# Nanobody design against an ImmA/IrrE family metallo-endopeptidase

The target was an ImmA/IrrE family metallo-endopeptidase.

Target sequence: MREASEIELIWAENLPDGVLGATNGKQIWLSSKQFQTERRCTLTHELVHIELGHDGCQPVAVEKQVCVEAARRLITIDQLRTWLPWALSMEELAECLWVDEDTLKARLENLTAEELQELSTVLSD

Starting nanobody sequence: DVQLQASGGGSVQAGGSLRLSCVASQNLDNLRSPGWYRQVPGSQRERVALIHMILIIYAGSVEGRFTISRDNAKNSIYLQMNNLKPEDSAVYYCRASYSSSYWGQGTQVTVSS

Predicted structure:
């Protein structure tokens, strides 16, 4: 698995509309037009592409898998056990976890049966 | 302190439906993990359903038959119970938390075969 320290980050003002990040396997371009929380999520998304050997556009199903994997890296089950019982909204929880709401939604919609059981216990207590 | 008032219990034939309601004395936006629990005498109280943000969690025995929902304008949570079975007979309690857990008074559901 390639470590992130071997990868060059490039801040870009000229990415196409709607493109927050891109990679060629050794460099990651990040839009300078996004907030720090979004940058963190975009960076992780591009790192997953690199780890999986992706070198161009991917099908929608593959992009969805990348989003879920990035969400799992950014939000651990231990972080959910800590913050989920106290948060009252998706916005509040996303802020506590330092992720955007789309990443948080991807994580929560893709909990394993074991993870769901662990969280149900914490939420019931 | 939070007051929770449950209603909607009753007797039905197997296959029937009931809708439970629970009204909170304060805004549901301030309450965590509102949910429904049930207890048969001599057994531990078990979780039936809870709702927390986008997460909705059901006991396996009721999934597909029961639906939990909330109406913040009415400070209420609901449990729509369809295709009821005799095994669903129990006293049903609503619960929510704030600084501690608060429980409503139970409402009896009886399902005859």
């Amino acid at each position: 698995m390639r470590e992130a320290s071997e990868i060059e980050l490039i801040w870009a003002e000229n990415l196409p509309d709607g493109v927050l990040g891109a990679t060629n396997g050794k460099q990651i371009w990040l839009s300078s037009k996004q907030f720090q929380t979004e940058r963190r999520c975009t960076l992780t998304h591009e790192l997953v592409h690199i780890e999986l050997g992706h070198d161009g556009c991917q099908p929608v199903a593959v992009e969805k898998q990348v989003c879920v994997e990035a969400a799992r890296r950014l939000i651990t089950i231990d972080q959910l056990r800590t913050w989920l019982p106290w948060a009252l909204s998706m916005e509040e929880l996303a802020e506590c976890l330092w992720v955007d709401e789309d990443t948080l939604k991807a994580r929560l919609e893709n909990l394993t049966a074991e993870e769901l059981q662990e969280l149900s216990t914490v939420l019931s207590d | 302190d939070v007051q929770l008032q449950a209603s909607g219990g009753g007797s039905v034939q197997a296959g029937g439906s009931l809708r439970l309601s629970c009204v909170a004395s304060q805004n549901l936006d301030n309450l965590r993990s509102p949910g429904w629990y049930r207890q048969v005498p001599g057994s531990q109280r078990e979780r039936v359903a809870l709702i927390h943000m986008i997460l909705i969690i059901y006991a396996g025995s009721v999934e597909g038959r029961f639906t939990i929902s909330r109406d913040n304008a009415k400070n209420s949570i609901y449990l729509q119970m369809n295709n009821l079975k005799p095994e669903d007979s129990a006293v049903y309690y609503c619960r929510a938390s704030y600084s501690s857990s608060y429980w409503g008074q139970g409402t009896q559901v009886t399902v005859s075969s």

Every structure and every verdict on binding came from a computed prediction of the interface, not from measurement.

1. The first mutant changed I to F at position 57 in CDR2, where isoleucine lay against target L116 and S120. Predicted binding was unchanged, so the starting design remained the reference, the best design so far and the parent of the next mutant. The ring kept target S120 and traded L116 for Q117, apparently an even exchange.

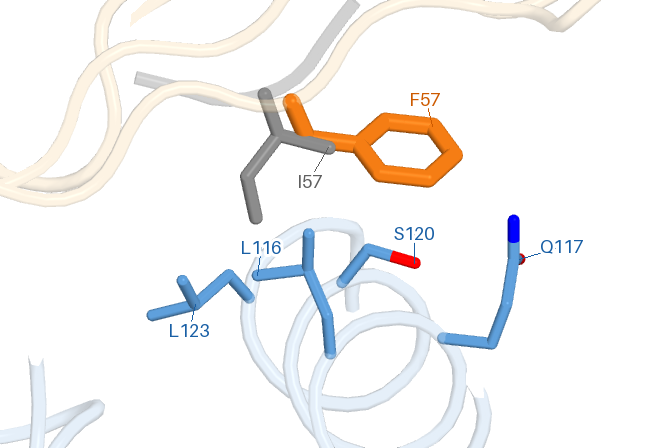
I to F at position 57, with the old side chain in gray, the new one in orange, and target L116, Q117, S120 and L123 in blue. In every panel, a dashed line is a polar contact in that particular model; the description keeps to bonds found in a majority of the models.

2. L to M at position 31 altered a CDR1 residue that only grazed target L88. Computed binding stayed level. Methionine found no lasting contact and binder R32 lost its hydrogen bond to the target W86 backbone, suggesting that neither interaction counted for much.

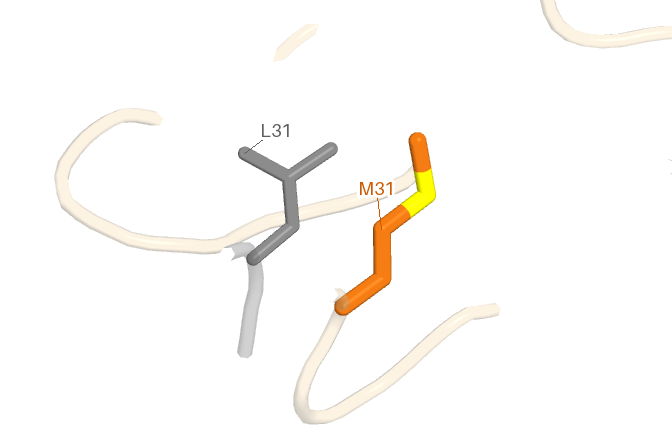
L to M at position 31, with no target residue near enough to draw.

3. In CDR3, R to H at position 95 replaced an arginine that hydrogen-bonded to the backbone of target D125. Predicted affinity was about the same. The shorter histidine made no steady contact, and binder R32 again lost its bond to target W86, so the arginine seemed dispensable in this design.

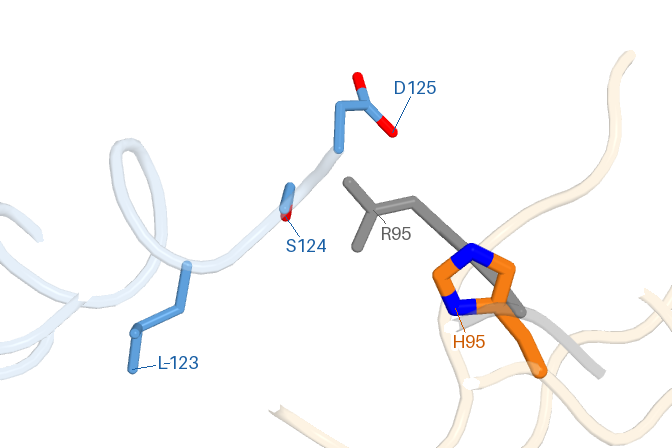
R to H at position 95, beside target L123, S124 and D125.

4. This mutant combined R to S at position 32, S to N at 33, H to G at 52 and R to Y at 95. Binder R32 had bonded to the target backbone at P85 and W86, H52 at L84 and A87, and R95 at D125, while S33 brushed target L123. Predicted binding was greatly reduced. The nanobody could not be placed reliably, plausibly because several backbone anchors had gone at once.

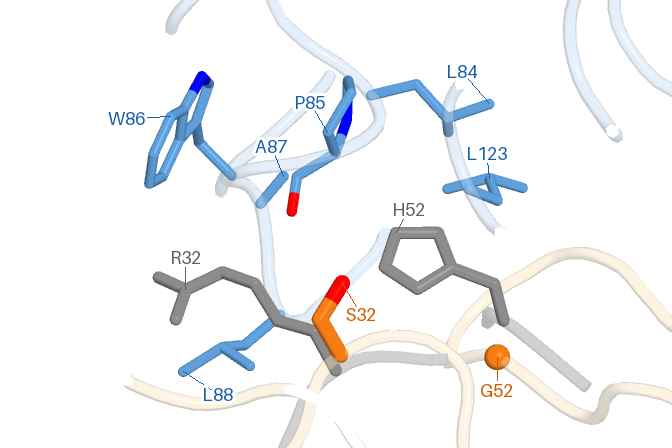
R to S at position 32 and H to G at 52, overlaid on the reference pose near target L84 to L88 and L123.

5. Next came N to L at position 30, L to S at 31, M to A at 53 and S to K at 101. Binder M53 had nestled among target L84, A87, L88, S89, M90 and L93; the others had skimmed target L88 or D125. There was no real change in computed binding. Alanine reached only target L88, and binder I54 and L55 lost target L108. New hydrogen bonds, from binder S33 to the target L123 backbone and binder R47 to target T121, may have compensated.

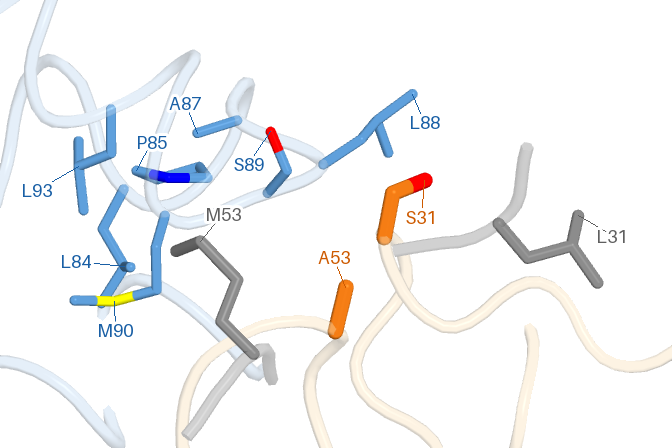
M to A at position 53 and L to S at 31, with target L84, P85, L88, M90 and L93.

6. The mutations were N to Y at position 30, R to F at 32, I to L at 54 and R to H at 95. Binder I54 had rested on target M90, K105 and L108, N30 had grazed target L88, and both arginines had bonded to the target backbone. Predicted affinity was lower. No dependable pose emerged. Since histidine at 95 had been tolerated alone, suspicion fell on the other mutations, including a phenylalanine unable to replace the hydrogen bonds of R32.

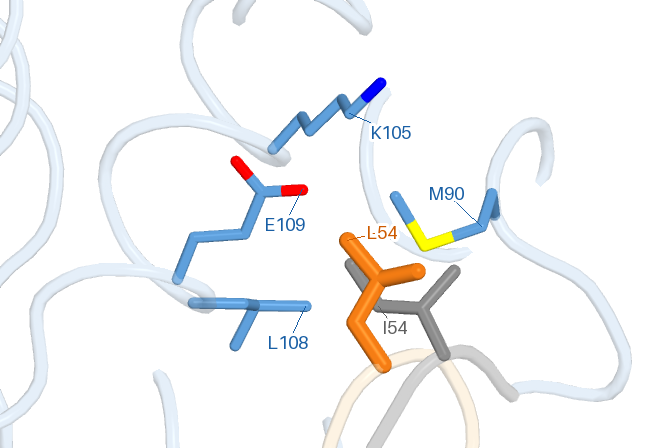
I to L at position 54, near target M90, K105, L108 and E109.

7. H to N at position 52 changed the CDR2 histidine that bonded to the backbone of target L84 and A87 and leaned against L84 and L123. Computed binding went down, and the binding geometry became uncertain. Asparagine can also form hydrogen bonds, so the reach and flat packing surface of the histidine ring probably mattered.

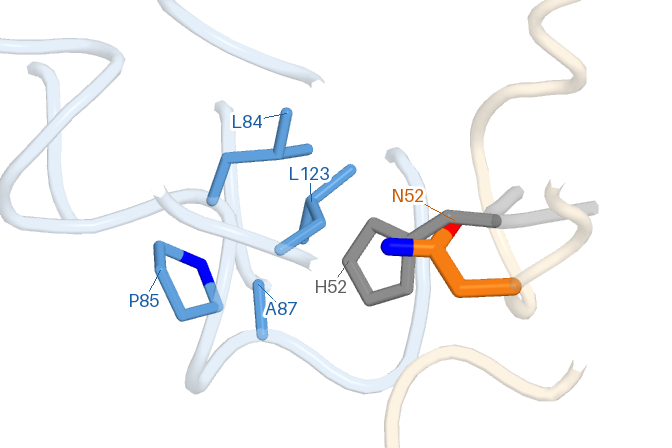
H to N at position 52, among target L84, P85, A87 and L123.

8. This mutant carried R to K at position 32, M to F at 53, I to F at 57 and S to R at 97. Binder R32 had engaged target P85, W86 and L88, M53 the target patch from L84 to L93, and I57 target L116 and S120; S97 had no regular partner. Predicted binding was improved, and this became the reference. Binder F53 kept all the methionine's contacts, and F57 spread across target L116, L119, S120 and L123. K32 retained the bond to target P85, R97 approached target D125, and binder R47 gained a bond to the target L123 backbone. Fuller aromatic coverage of the target leucines may have helped, but F57 alone had been neutral and no single mutation could be credited.

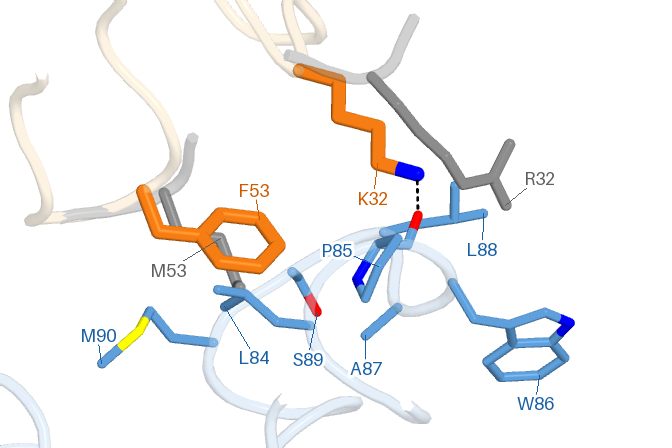
M to F at position 53 and R to K at 32, along target residues L84 to M90.

9. S to T at position 100 modified a CDR3 residue without a stable target contact. Predicted affinity held steady. Threonine made none either, so its extra methyl group presumably had nothing to act on.

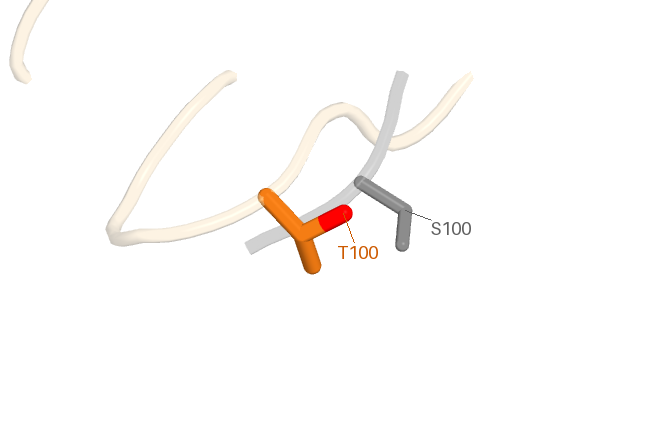
S to T at position 100, with no target residue within drawing range.

10. L to F at position 55 enlarged a CDR2 side chain seated among target L84, L108 and L111. Computed binding went down sharply. The complex could no longer be modelled with confidence, suggesting that this leucine cluster had no room for a rigid aromatic ring.

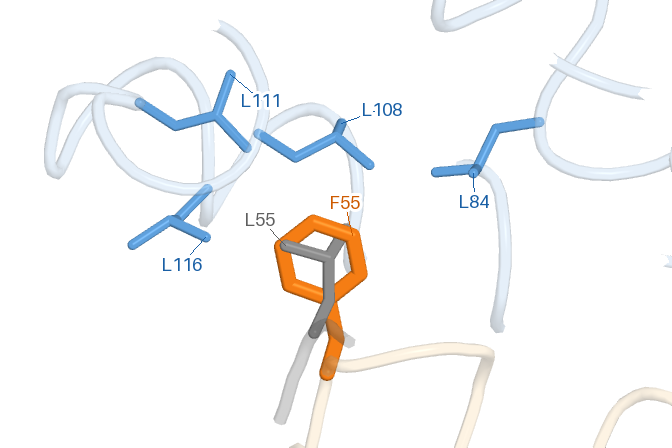
L to F at position 55, with target L84, L108, L111 and L116.

11. L to A at position 50, I to M at 54, L to G at 55 and R to N at 95 came together. Binder L50 had touched target L123, I54 target M90 and L108, and L55 the leucine cluster, while R95 formed a salt bridge with target D125. Predicted affinity was much lower. No trustworthy arrangement was found; stripping two leucines and a charge pair probably removed too much of the interface.

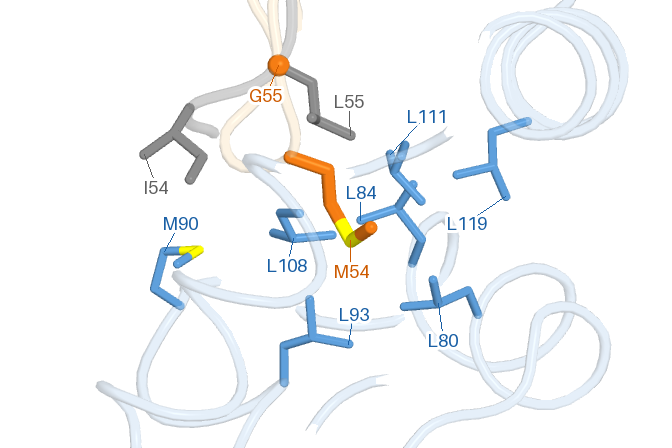
I to M at position 54 and L to G at 55, overlaid on the reference pose near target L84, M90, L108 and L111.

12. In CDR1, P to V at position 34 replaced a proline that had no consistent contact with the target. Computed binding went up, making this mutant the reference. Valine also stayed off the target, so direct contacts did not explain the gain. Removing proline's backbone constraint may have let the loop or adjoining strand settle better.

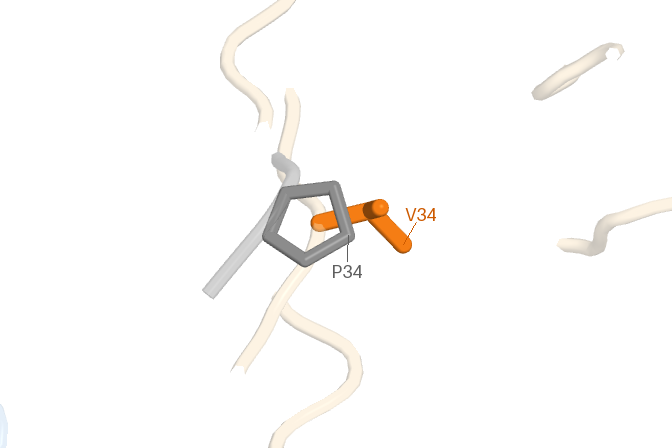
P to V at position 34, with no target residue close enough to show.

13. The mutant had L to T at position 50, L to I at 55, F to Y at 57 and R to M at 97. Binder L50 had met target L123, L55 the leucine cluster, and F57 the target stretch from L116 to L123; R97 had formed a salt bridge with target D125. Predicted binding was reduced. Tyrosine kept only target S120 and threonine scarcely reached L123, although isoleucine held the cluster. Methionine touched target D125 without pairing with its charge, and binder Y37 lost its hydrogen bond there. Both hydrophobic and polar losses probably contributed.

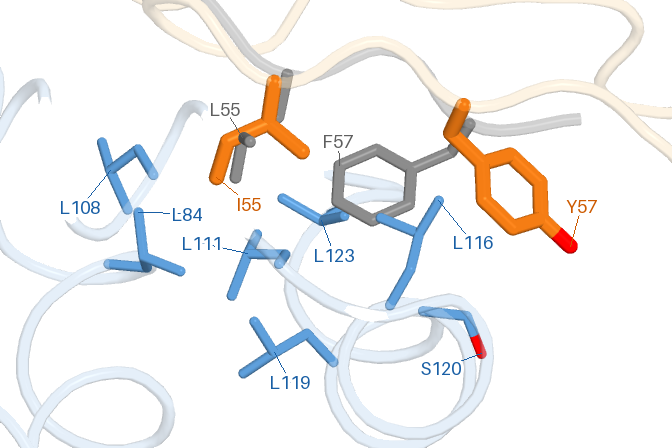
L to I at position 55 and F to Y at 57, with target L84, L108, L111, L116, S120 and L123.

14. K to Y at position 32 was joined by L to Q at 50, H to K at 52 and I to L at 54. Binder K32 had bonded to the target backbone at P85 and A87, and H52 at L84, while L50 and I54 lay against target L123 and L108, respectively. The result was a far lower predicted affinity. Tyrosine lost the backbone bonds, glutamine hardly met target L123, and binder L55 left target L84. Those losses apparently outweighed the wider contacts of L54 and the bonds from K52 to target L84 and P85; placing lysine's charge among leucines may also have been costly.

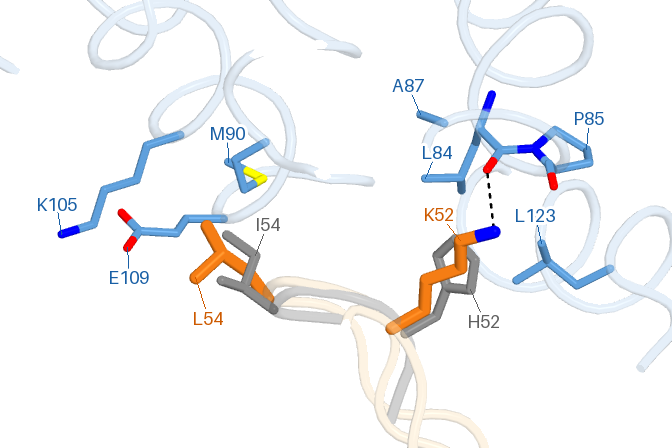
H to K at position 52 and I to L at 54, near target L84, P85, M90, K105, E109 and L123.

15. This mutant brought K to G at position 32, F to W at 53, R to F at 97 and Y to R at 98. Binder K32 had held the target backbone, F53 had covered the patch around target M90, R97 had paired with target D125, and Y98 had brushed target L88. Computed binding fell steeply. Glycine made no lasting contact, the salt bridge from 97 vanished, and binder Y37 and H52 lost their hydrogen bonds. New bonds, including one from R98 to the target A87 backbone, evidently did not make up the difference.

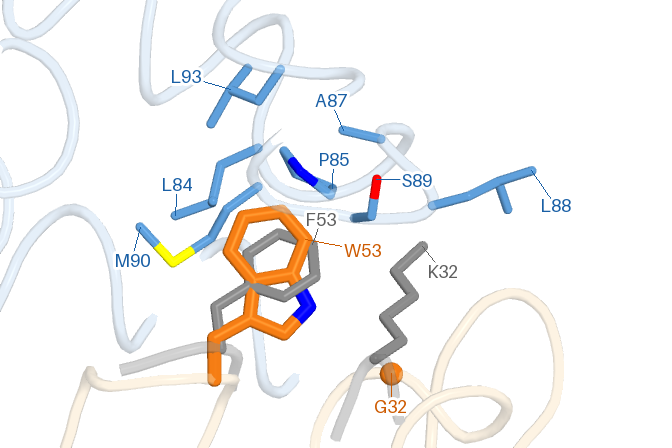
F to W at position 53 and K to G at 32, with target L84, P85, A87, L88, M90 and L93.

16. S to T at position 100 recurred on the current reference, where serine still had no steady partner. Predicted binding was again unchanged. Threonine likewise engaged nothing, consistent with a position outside the interface.

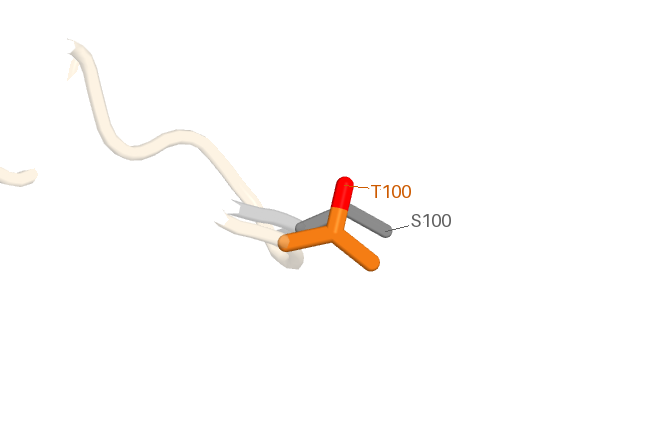
S to T at position 100, without any target residue near enough to appear.

17. The mutations were H to D at position 52, F to I at 53, I to V at 54 and Y to N at 98. Binder H52 had contacted target L84 and L123, F53 the patch around target M90, I54 target L108, and Y98, faintly, target L88. Predicted affinity dropped. Aspartate lost the bond to the target L84 backbone, and isoleucine covered only S89 and M90, while V54 and N98 kept their predecessors' contacts. A likely factor was that charged aspartate cannot donate a hydrogen bond to a backbone carbonyl.

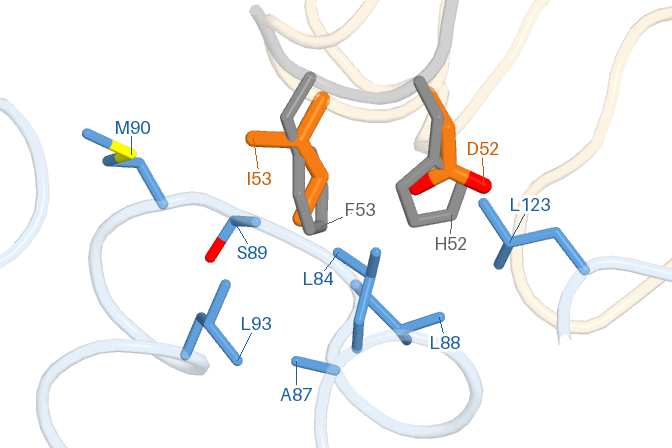
F to I at position 53 and H to D at 52, beside target L84, A87, S89, M90 and L123.

18. K to R at position 32 accompanied L to M at 50, F to H at 57 and R to N at 95. Binder K32 had engaged target P85, A87 and L88, L50 target L123, F57 target L116, L119, S120 and L123, and R95 the charge of target D125. Computed binding went down. R32 and M50 preserved the old contacts, but N95 lost the salt bridge, and H57 gave up target L119 and L123 while bonding to Q117 and S120. The new polar contacts seemed a poor trade for the lost packing and charge pair.

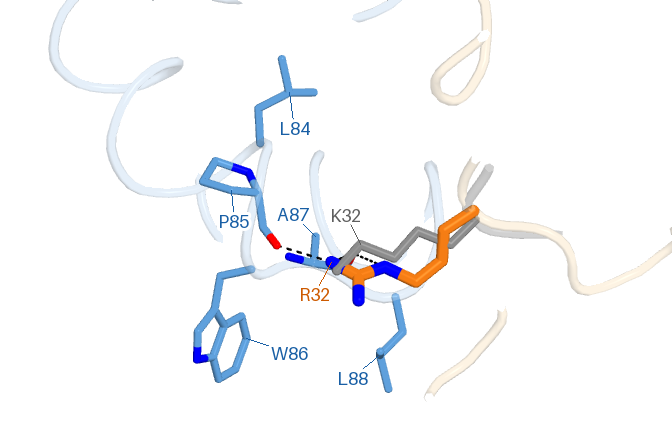
K to R at position 32, next to target L84, P85, W86, A87 and L88.

19. F to W at position 53 enlarged the ring lying on target L84, A87, L88, S89, M90 and L93. Predicted binding was reduced. Tryptophan kept every partner except target L84, which also lost its hydrogen bond with binder H52 and its contact with binder L55. The bulkier ring probably levered CDR2 away from that leucine.

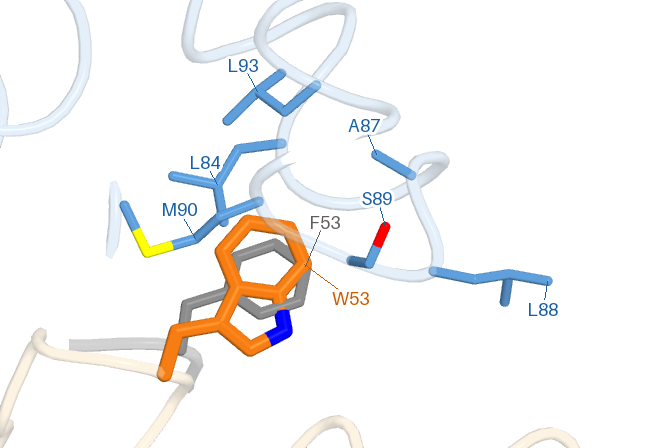
F to W at position 53, among target L84, A87, L88, S89, M90 and L93.

The best design overall was mutant 12, with a confidently modelled interface and a much higher predicted affinity than the start. It carried R to K at position 32, P to V at 34, M to F at 53, I to F at 57 and S to R at 97.

Final sequence: DVQLQASGGGSVQAGGSLRLSCVASQNLDNLKSVGWYRQVPGSQRERVALIHFILIFYAGSVEGRFTISRDNAKNSIYLQMNNLKPEDSAVYYCRARYSSSYWGQGTQVTVSS

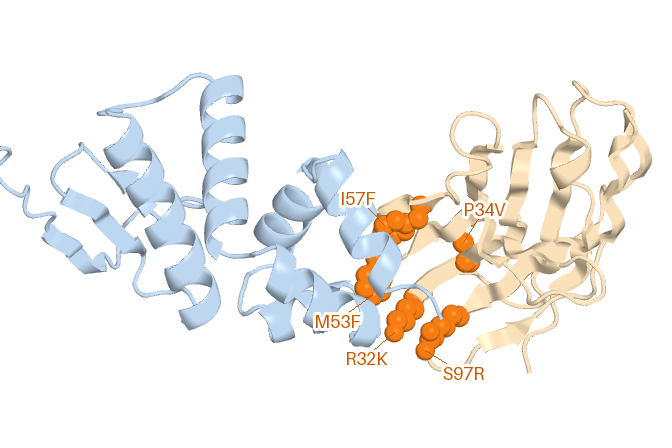
The final complex, with the target in pale blue, the binder in pale orange and the side chains that differ from the start as orange spheres.

The predictions favored a closely fitted, largely hydrophobic CDR2 against the target's leucine-rich helices. Binder H52 supplied both a ring and a backbone hydrogen bond, and it converged with F53 and L55 on target L84. Binder L50, I54 and F57 extended the hydrophobic cover. Fit appeared to matter more than bulk: asparagine at 52, tryptophan at 53 and especially phenylalanine at 55 each reduced predicted binding on their own, whereas alanine at 53 was tolerated in one early combination.

Around that core, the predictions favored valine over proline at binder position 34, a basic hydrogen-bond donor at 32 for the target backbone near P85, and arginines at 95 and 97 facing target D125. Framework residues Y37 and R47 added hydrogen bonds near the end of the target chain. Support for the basic residues came only from combined mutations, and R95 was replaceable in the starting design. With the same caution about combinations, the results argued against removing those charges from the final design or putting more polar side chains at 50 and 57.